# Designing a minibinder against a DUF2795 protein

The target is a DUF2795 domain-containing protein from Methanomicrobiales.

Target sequence: MVEARFKVSPAVVEKYLAGVDYPASRQDLIDKAKKNKADRDVMDILDNLPDQTYHSPIDVSKAMAREETGPTRAPTEERAAEMGKKASVSVAQVQKYLRGMDYPAGKKEVVNQAQKNNAPGDVLDILRRIKDREFHSAADVSKALGEVM

Starting binder sequence: SRLERMLEAFDDPGRSVIYSYIKGLARSLRKGPEKFAEDLEVFAEFLYNLSLDTAREAYAGAGVSEAELRRMAEEMAAAIVEEVVKILNN

The predicted pose of the binder on its target:
């Protein structure tokens, strides 16, 4: 109950910035959120952002993560669960180096494609650890990556 | 497009923010692969949270566990990231 105003999802805050013309100042973000009828909890978060130029929602997310104005900053059980979603982010980054992959394919083809796409050594090392099987889609590779990451 | 169909799960403000992220990622890609990878992680985290909020609303009262909702959100975020990377590399 005391933490109620700190339980606003970062994604909810950012939805109130729909329609911002980037690059934008903090005041531009505040003005847009007001027009989108953001409540006090969202406005307080925006008021505490650094007064800087924001070039996209990426910059807003980074600023919220660095400020203790968002939902939480200390590790908790819920925070540990959110860190589990970073495994999906890491898988998505590996998928960047598999662009142009033709399926079905085996592990050798997956590693070769990553090499063609200039994957760094740590990405190649991860791909070399997946189980060798016939992959029918990027999702199959992603599942195999999740098993070793 | 495939991306447009994927984004039908979200409301208009959510889709608007996603397209703003994609413009930011295009800018990041021009700056180099390290900057792009960093910013892609930020995008994926946003998508996960947005997808999780969406799934919680869609399945409110349906008896779906929080663990299942998180799994659905992870799958949606990964699928959208993959599609966006394909689009930006063409």

All structures and outcomes here are computed predictions, not experimental measurements.

## 1. What does Glu45Asn + Arg70Glu do to the starting binder?

Neither original residue has a steady target contact. The variant ranks higher and becomes the current lead, on which further swaps are made until one improves it. Asn45 only grazes target Glu77, but the binder shifts, bringing its Leu40 and Glu41 onto target Gly84 and Ala81. That repositioning may explain the gain.

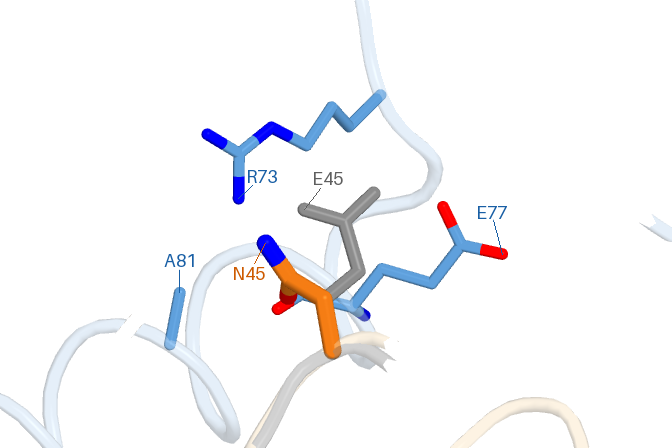
Glu45Asn, with the old binder laid onto the new pose: old side chain gray, new one orange, and target Arg73, Glu77 and Ala81 blue. These views use one predicted model apiece and draw its polar contacts as dashes; the description keeps to bonds found in a majority of the models.

## 2. How does Met6Leu + Asn90Gln compare?

Both residues lie near the binder's ends, without lasting target contacts. Predicted affinity is about unchanged, and the swaps are dropped. The replacements find no partners either, and binder Leu40 leaves target Gly84 at no apparent cost.

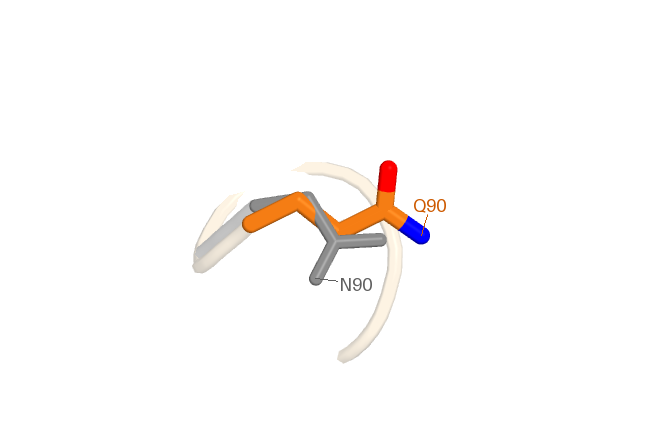
Asn90Gln, with no target residue near enough to draw.

## 3. What happens with Phe46Lys + Glu70Thr?

Phe46, on binder helix 3, rests against target Ala11 and Glu14, while Glu70 has no regular partner. The variant scores far below the current lead. No reliable pose emerges, so the cost of replacing an aromatic ring with a charge is only a plausible explanation.

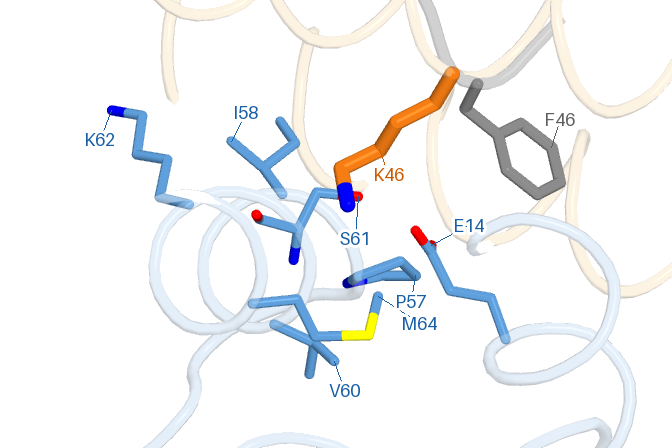
Phe46Lys laid onto the earlier pose, near target residues including Glu14, Pro57 and Ile58.

## 4. How does Tyr21Asn + Asn49His fare?

Tyr21, on binder helix 2, hydrogen-bonds to target Glu14 and Ser61 and lies against Glu14, Pro57 and Ile58. Asn49 brushes target Ser9 and Ala11. The modelled interaction gets much weaker. His49 reaches target Pro10 and Glu77, but the shorter Asn21 loses target Ile58 and Ser61, probably leaving this patch poorly covered.

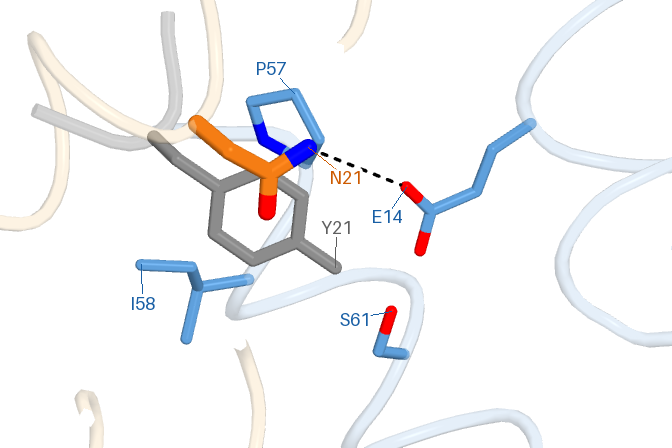
Tyr21Asn beside target Glu14, Pro57, Ile58 and Ser61.

## 5. What about Tyr21Met + Glu41Lys?

Tyr21 has the contacts just described, and Glu41 touches target Ala81. The variant ranks about level and is not kept. In a shifted pose, Lys41 adds target Glu77, while Met21 covers target Glu14, Pro57 and Ile58 without hydrogen bonds. Nonpolar bulk may be the main need at position 21, though new contacts elsewhere could mask a loss.

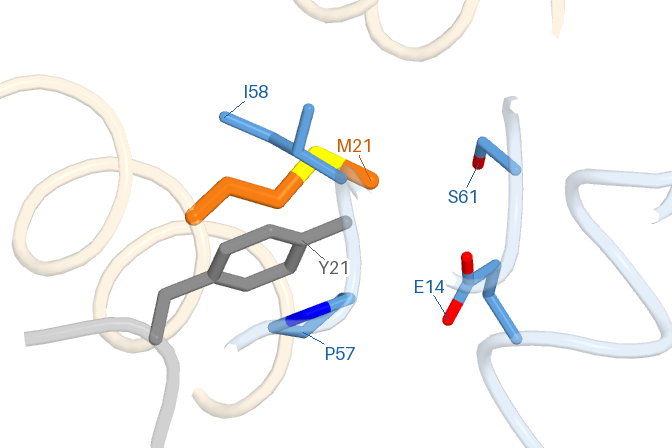
Tyr21Met beside target Glu14, Pro57, Ile58 and Ser61.

## 6. Where does Ser16Glu + Asn49His + Ala78Phe rank?

All three original residues merely skim the target: Ser16 at its Ala18 and Gly19, Asn49 at its Ser9 and Ala11, and Ala78 at its Met83. Predicted affinity rises sharply, and all three swaps join the current lead.

The pose shifts, and Glu16 hydrogen-bonds to the backbone of target Gly19. His49 fits among target Pro10, Thr76, Glu77 and Ala80. Phe78, on helix 4, spans target Met83, Lys86, Ala87, Ser142 and Lys143, whose nonpolar portions suit a ring. Larger side chains seem to fill vacant space, but no single swap can take the credit.

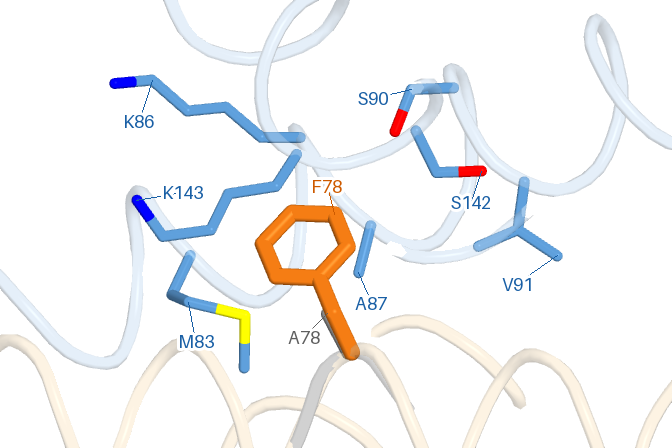
Ala78Phe among target residues including Met83, Lys86, Ala87, Ser142 and Lys143.

## 7. What follows from Pro13Ile + Val81Phe?

Pro13 leans on target Lys15, and Val81 on target Val91. The calculation strongly disfavors the pair. Ile13 keeps its partner, but Phe81 meets target Ala87 instead, and binder Ala37 loses its backbone hydrogen bond to target Ser88. The ring may be too large for the valine's place.

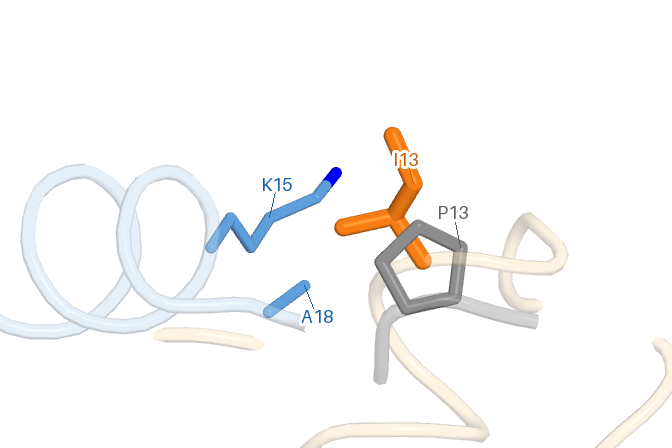
Pro13Ile near target Lys15 and Ala18.

## 8. What is the effect of Glu41Trp + Tyr48Ile + Glu82His?

Glu41 now touches target Gly84 and Lys85, and Tyr48 covers target Arg79, Ala80 and Met83. Glu82 hydrogen-bonds to target Gln95 and Ser142. Predicted affinity falls steeply. Trp41 finds target Ala80, Ala81 and Gly84, but Ile48 and His82 hold no steady contacts, which probably outweighs anything the tryptophan adds.

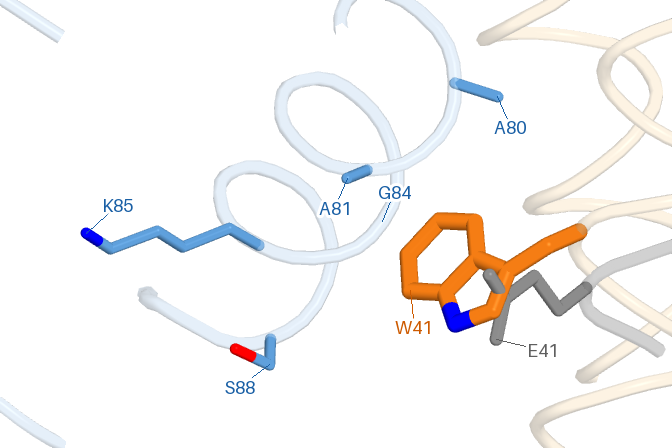
Glu41Trp beside target Ala80, Ala81, Gly84, Lys85 and Ser88.

## 9. How does Glu41Leu + Val85Ala score?

Glu41 lies along target Gly84 and Lys85, and Val85 against target Val91 and Gln95. This variant ranks far lower. Leu41 just grazes target Ala81, and Ala85 appears too short to reach the valine's partners, so packing thins on two binder helices.

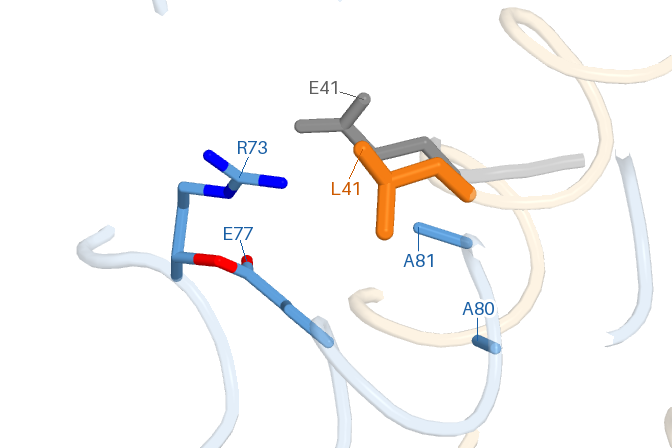
Glu41Leu near target Arg73, Glu77, Ala80 and Ala81.

## 10. What does Glu41Gly + Phe78Glu change?

Glu41 contacts target Gly84 and Lys85, while Phe78 fills the patch around target Met83. The modelled interaction gets weaker. The binder shifts, Gly41 makes only faint contacts, and Glu78 forms a salt bridge with target Arg79. That charge pair apparently cannot replace the lost packing.

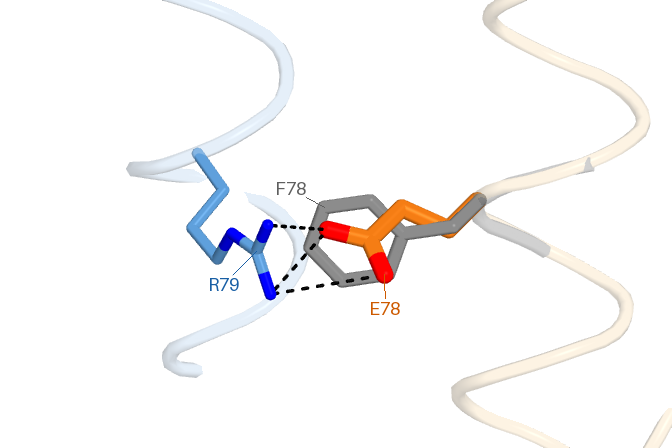
Phe78Glu with target Arg79.

## 11. How does the model treat Asp39Phe + Leu40Tyr?

Asp39 touches target Ile58 and forms a salt bridge with target Lys62. Leu40 sits against target Ser88. The variant is heavily disfavored, and its placement is uncertain. Losing the charge pair and crowding in two rings are both possible causes.

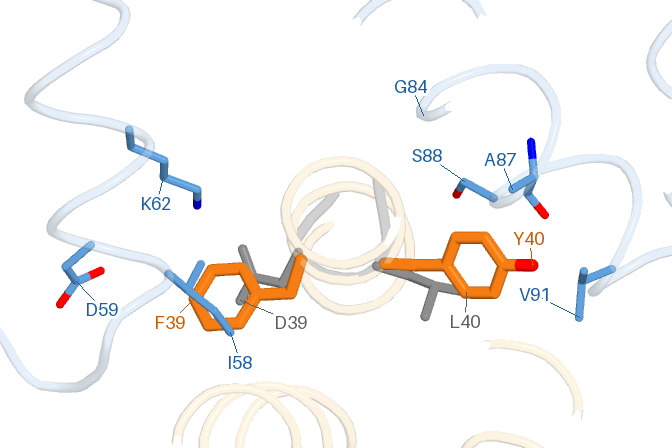
Asp39Phe + Leu40Tyr laid onto the earlier pose, near target residues including Ile58, Lys62 and Ser88.

## 12. What comes of Phe46Tyr + Glu74Gln?

Phe46 covers target Ala11 and Glu14, and Glu74 sits near the like charge of target Glu147. The pair scores far below the current lead. Tyr46 keeps the same partners and Gln74 gains target Met83, while binder His49, Glu75 and Ala77 each lose a contact. The added hydroxyl may fit poorly, but the contacts do not clearly explain so large a drop.

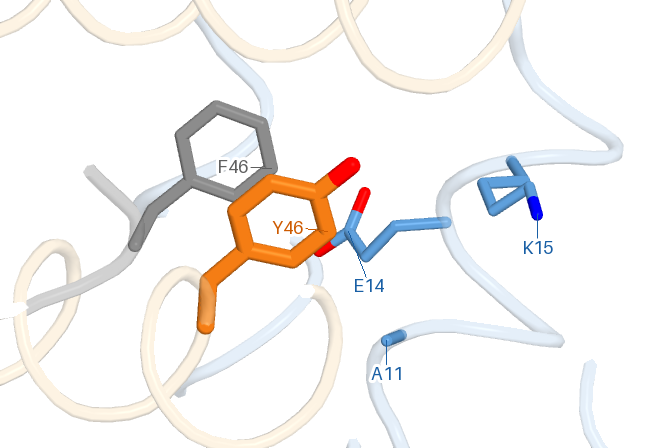
Phe46Tyr beside target Ala11, Glu14 and Lys15.

## 13. Where does Gly14Ala + Phe78Met land?

Gly14 scarcely reaches target Lys15, while Phe78 stretches from target Met83 to Lys143. Predicted affinity falls a long way. Ala14 presses on target Lys15, the pose moves, and Met78 settles on target Thr76, Arg79, Ala80 and Met83, away from Ser142 and Lys143. Either the added methyl or the missing ring could be responsible.

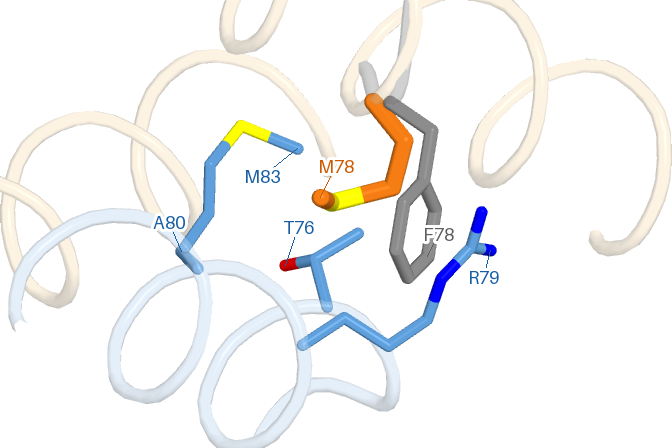
Phe78Met among target Thr76, Arg79, Ala80 and Met83.

## 14. What happens with Asp11Ser + Ala79Gly?

Asp11, in a binder loop, forms a salt bridge with target Lys15, and Ala79 brushes target Ala139. The modelled interaction becomes far weaker. Ser11 barely reaches the lysine, and Gly79 has no steady partner. The lost charge pair is a likely cause, and glycine may also loosen helix 4.

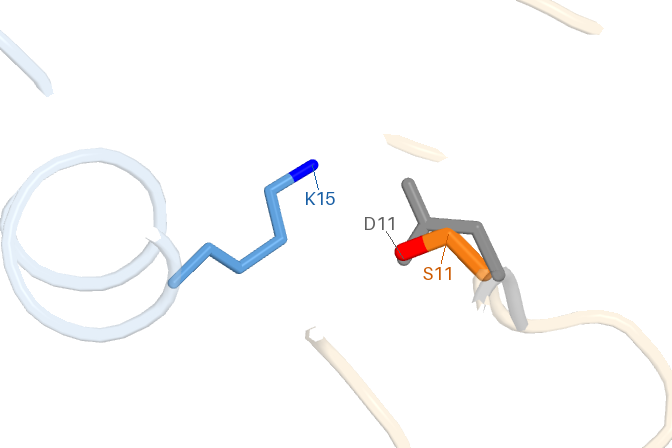
Asp11Ser with target Lys15.

## 15. How does Leu40Asp + Leu50Phe + Glu82Asp compare?

Leu40 meets target Ser88, Leu50 meets target Ala11 and Lys15, and Glu82 hydrogen-bonds to target Gln95 and Ser142. The variant ranks much lower, with no dependable pose to interpret. Asp82 may be too short for those bonds, though either leucine swap could also hurt.

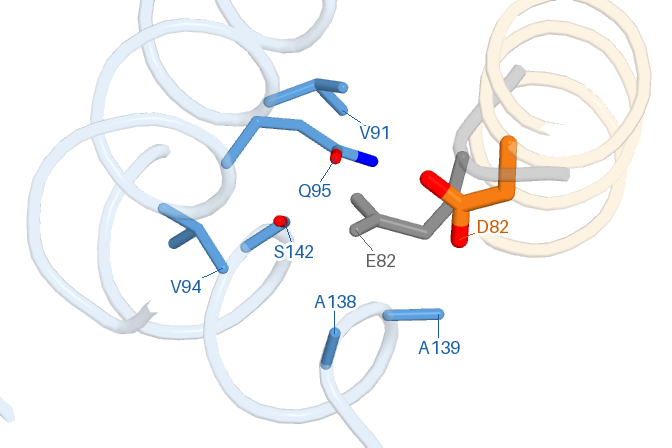
Glu82Asp laid onto the earlier pose, near target residues including Gln95 and Ser142.

## 16. What does Tyr21Phe + Phe78Ala do?

Tyr21 hydrogen-bonds to target Glu14 and Ser61, and Phe78 occupies the target's Met83 patch. The calculation disfavors this variant. Phe21 keeps the tyrosine's packing without its bonds, while Ala78 hardly reaches target Met83. Since variant 5 tolerates losing those bonds, the missing ring at 78 is the likelier cause.

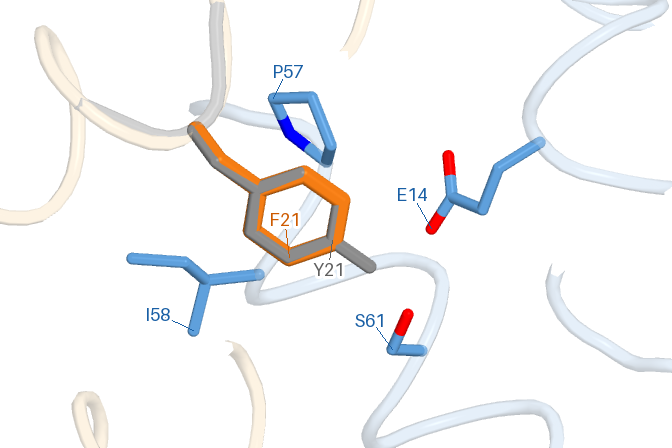
Tyr21Phe beside target Glu14, Pro57, Ile58 and Ser61.

## 17. How does Leu29Lys + Asn45Glu fare?

Leu29 has no lasting target contact, and Asn45 rests on target Ala80. The variant scores above the current lead and replaces it. Lys29 still has no partner, while Glu45 touches target Ala80 and Ala81. Binder Glu74 gains target Met83 and Lys143, and binder Glu82 gains target Val91.

Position 45 thus returns to its starting residue. Glutamate's longer reach may suit the pose adopted since then, although its effect is not separated from that of Lys29.

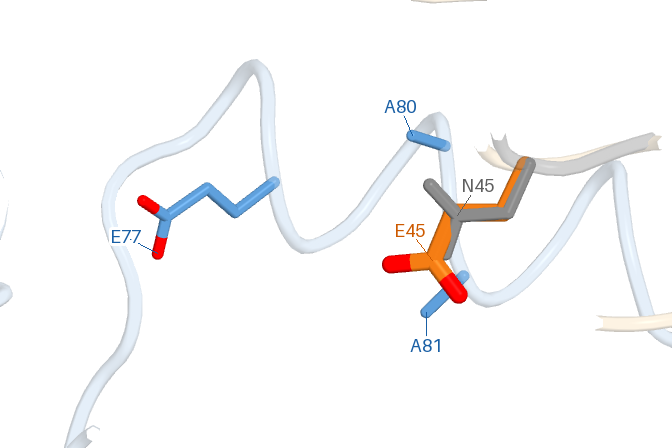
Asn45Glu near target Glu77, Ala80 and Ala81.

## 18. What about Asp11Gln + His49Val?

Asp11 pairs with target Lys15, and His49 nestles among target Pro10, Thr76, Glu77 and Ala80. Predicted affinity falls sharply. Gln11 loses the lysine, and Val49 touches only target Ala11. Both the missing charge and the reduced reach probably contribute.

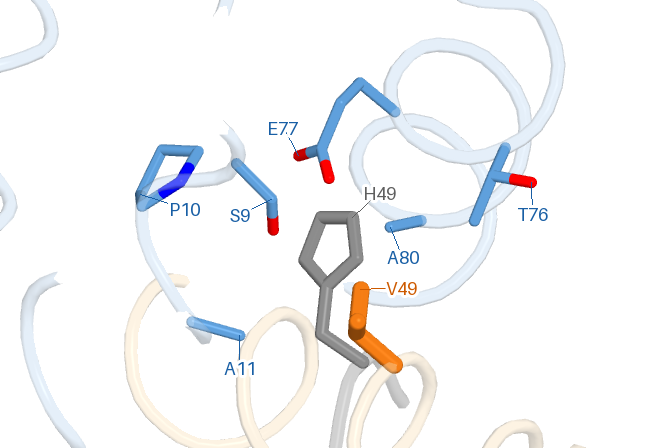
His49Val among target Ser9, Pro10, Ala11, Thr76, Glu77 and Ala80.

## 19. Where does Leu40Tyr + Glu82Met rank?

Leu40 adjoins target Ser88. Glu82 bonds to target Gln95 and Ser142 and lies against Val91, Ala138 and Ala139. The variant ranks far lower and cannot be placed with confidence. Methionine's inability to replace those side-chain hydrogen bonds may matter, as may tyrosine's bulk.

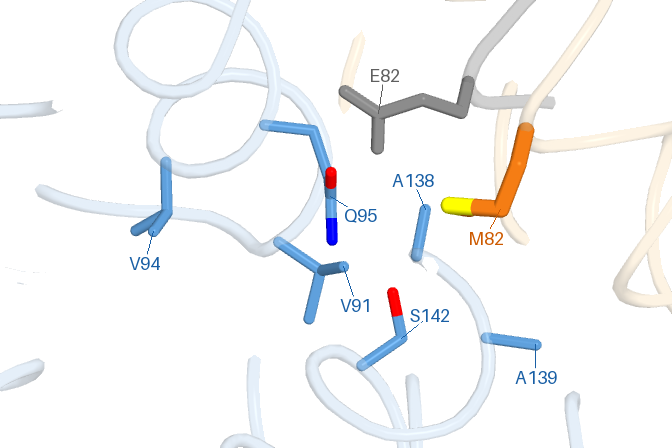
Glu82Met near target Val91, Val94, Gln95, Ala138, Ala139 and Ser142.

## What does this target want from a binder?

The best design is variant 17, which ranks far above the start and differs from it by Ser16Glu + Leu29Lys + Asn49His + Arg70Glu + Ala78Phe.

Final binder sequence: SRLERMLEAFDDPGREVIYSYIKGLARSKRKGPEKFAEDLEVFAEFLYHLSLDTAREAYAGAGVSEAELERMAEEMAFAIVEEVVKILNN

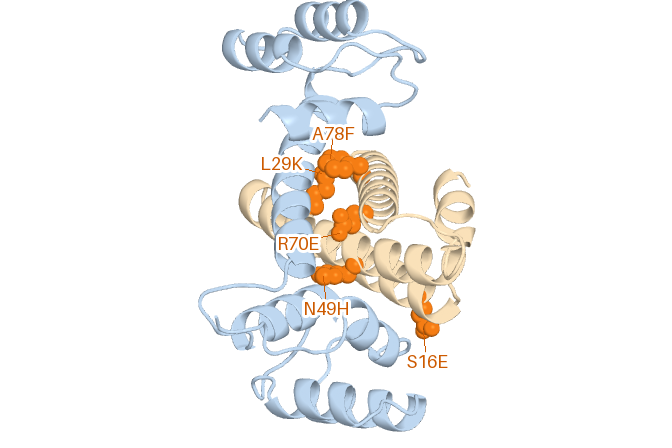
The final complex, with the target pale blue, the binder pale orange and side chains that differ from the start as orange spheres.

The predictions favor a binder that covers two target regions, though every variant combines swaps, so individual preferences are inferences. Around target Ala11, Glu14, Pro57 and Ile58, they favor phenylalanine at binder position 46 and a large side chain, tyrosine or methionine, at 21. Around target Met83, Val91 and Lys143, they favor binder rings at 48 and 78 and valines at 81 and 85. Binder His49 links the two regions.

Acidic binder residues supply key polar contacts in the model. Asp11 pairs with target Lys15, Glu38 and Asp39 with target Lys62, and Glu70 with target Arg79. Glu16 hydrogen-bonds to target Gly19, and Glu82 to target Gln95 and Ser142.

The predictions disfavor variants that remove the binder's charge at 11 or 39, replace Phe46, Phe78 or Glu82 even with close relatives, or put aromatic rings at 40 or 81.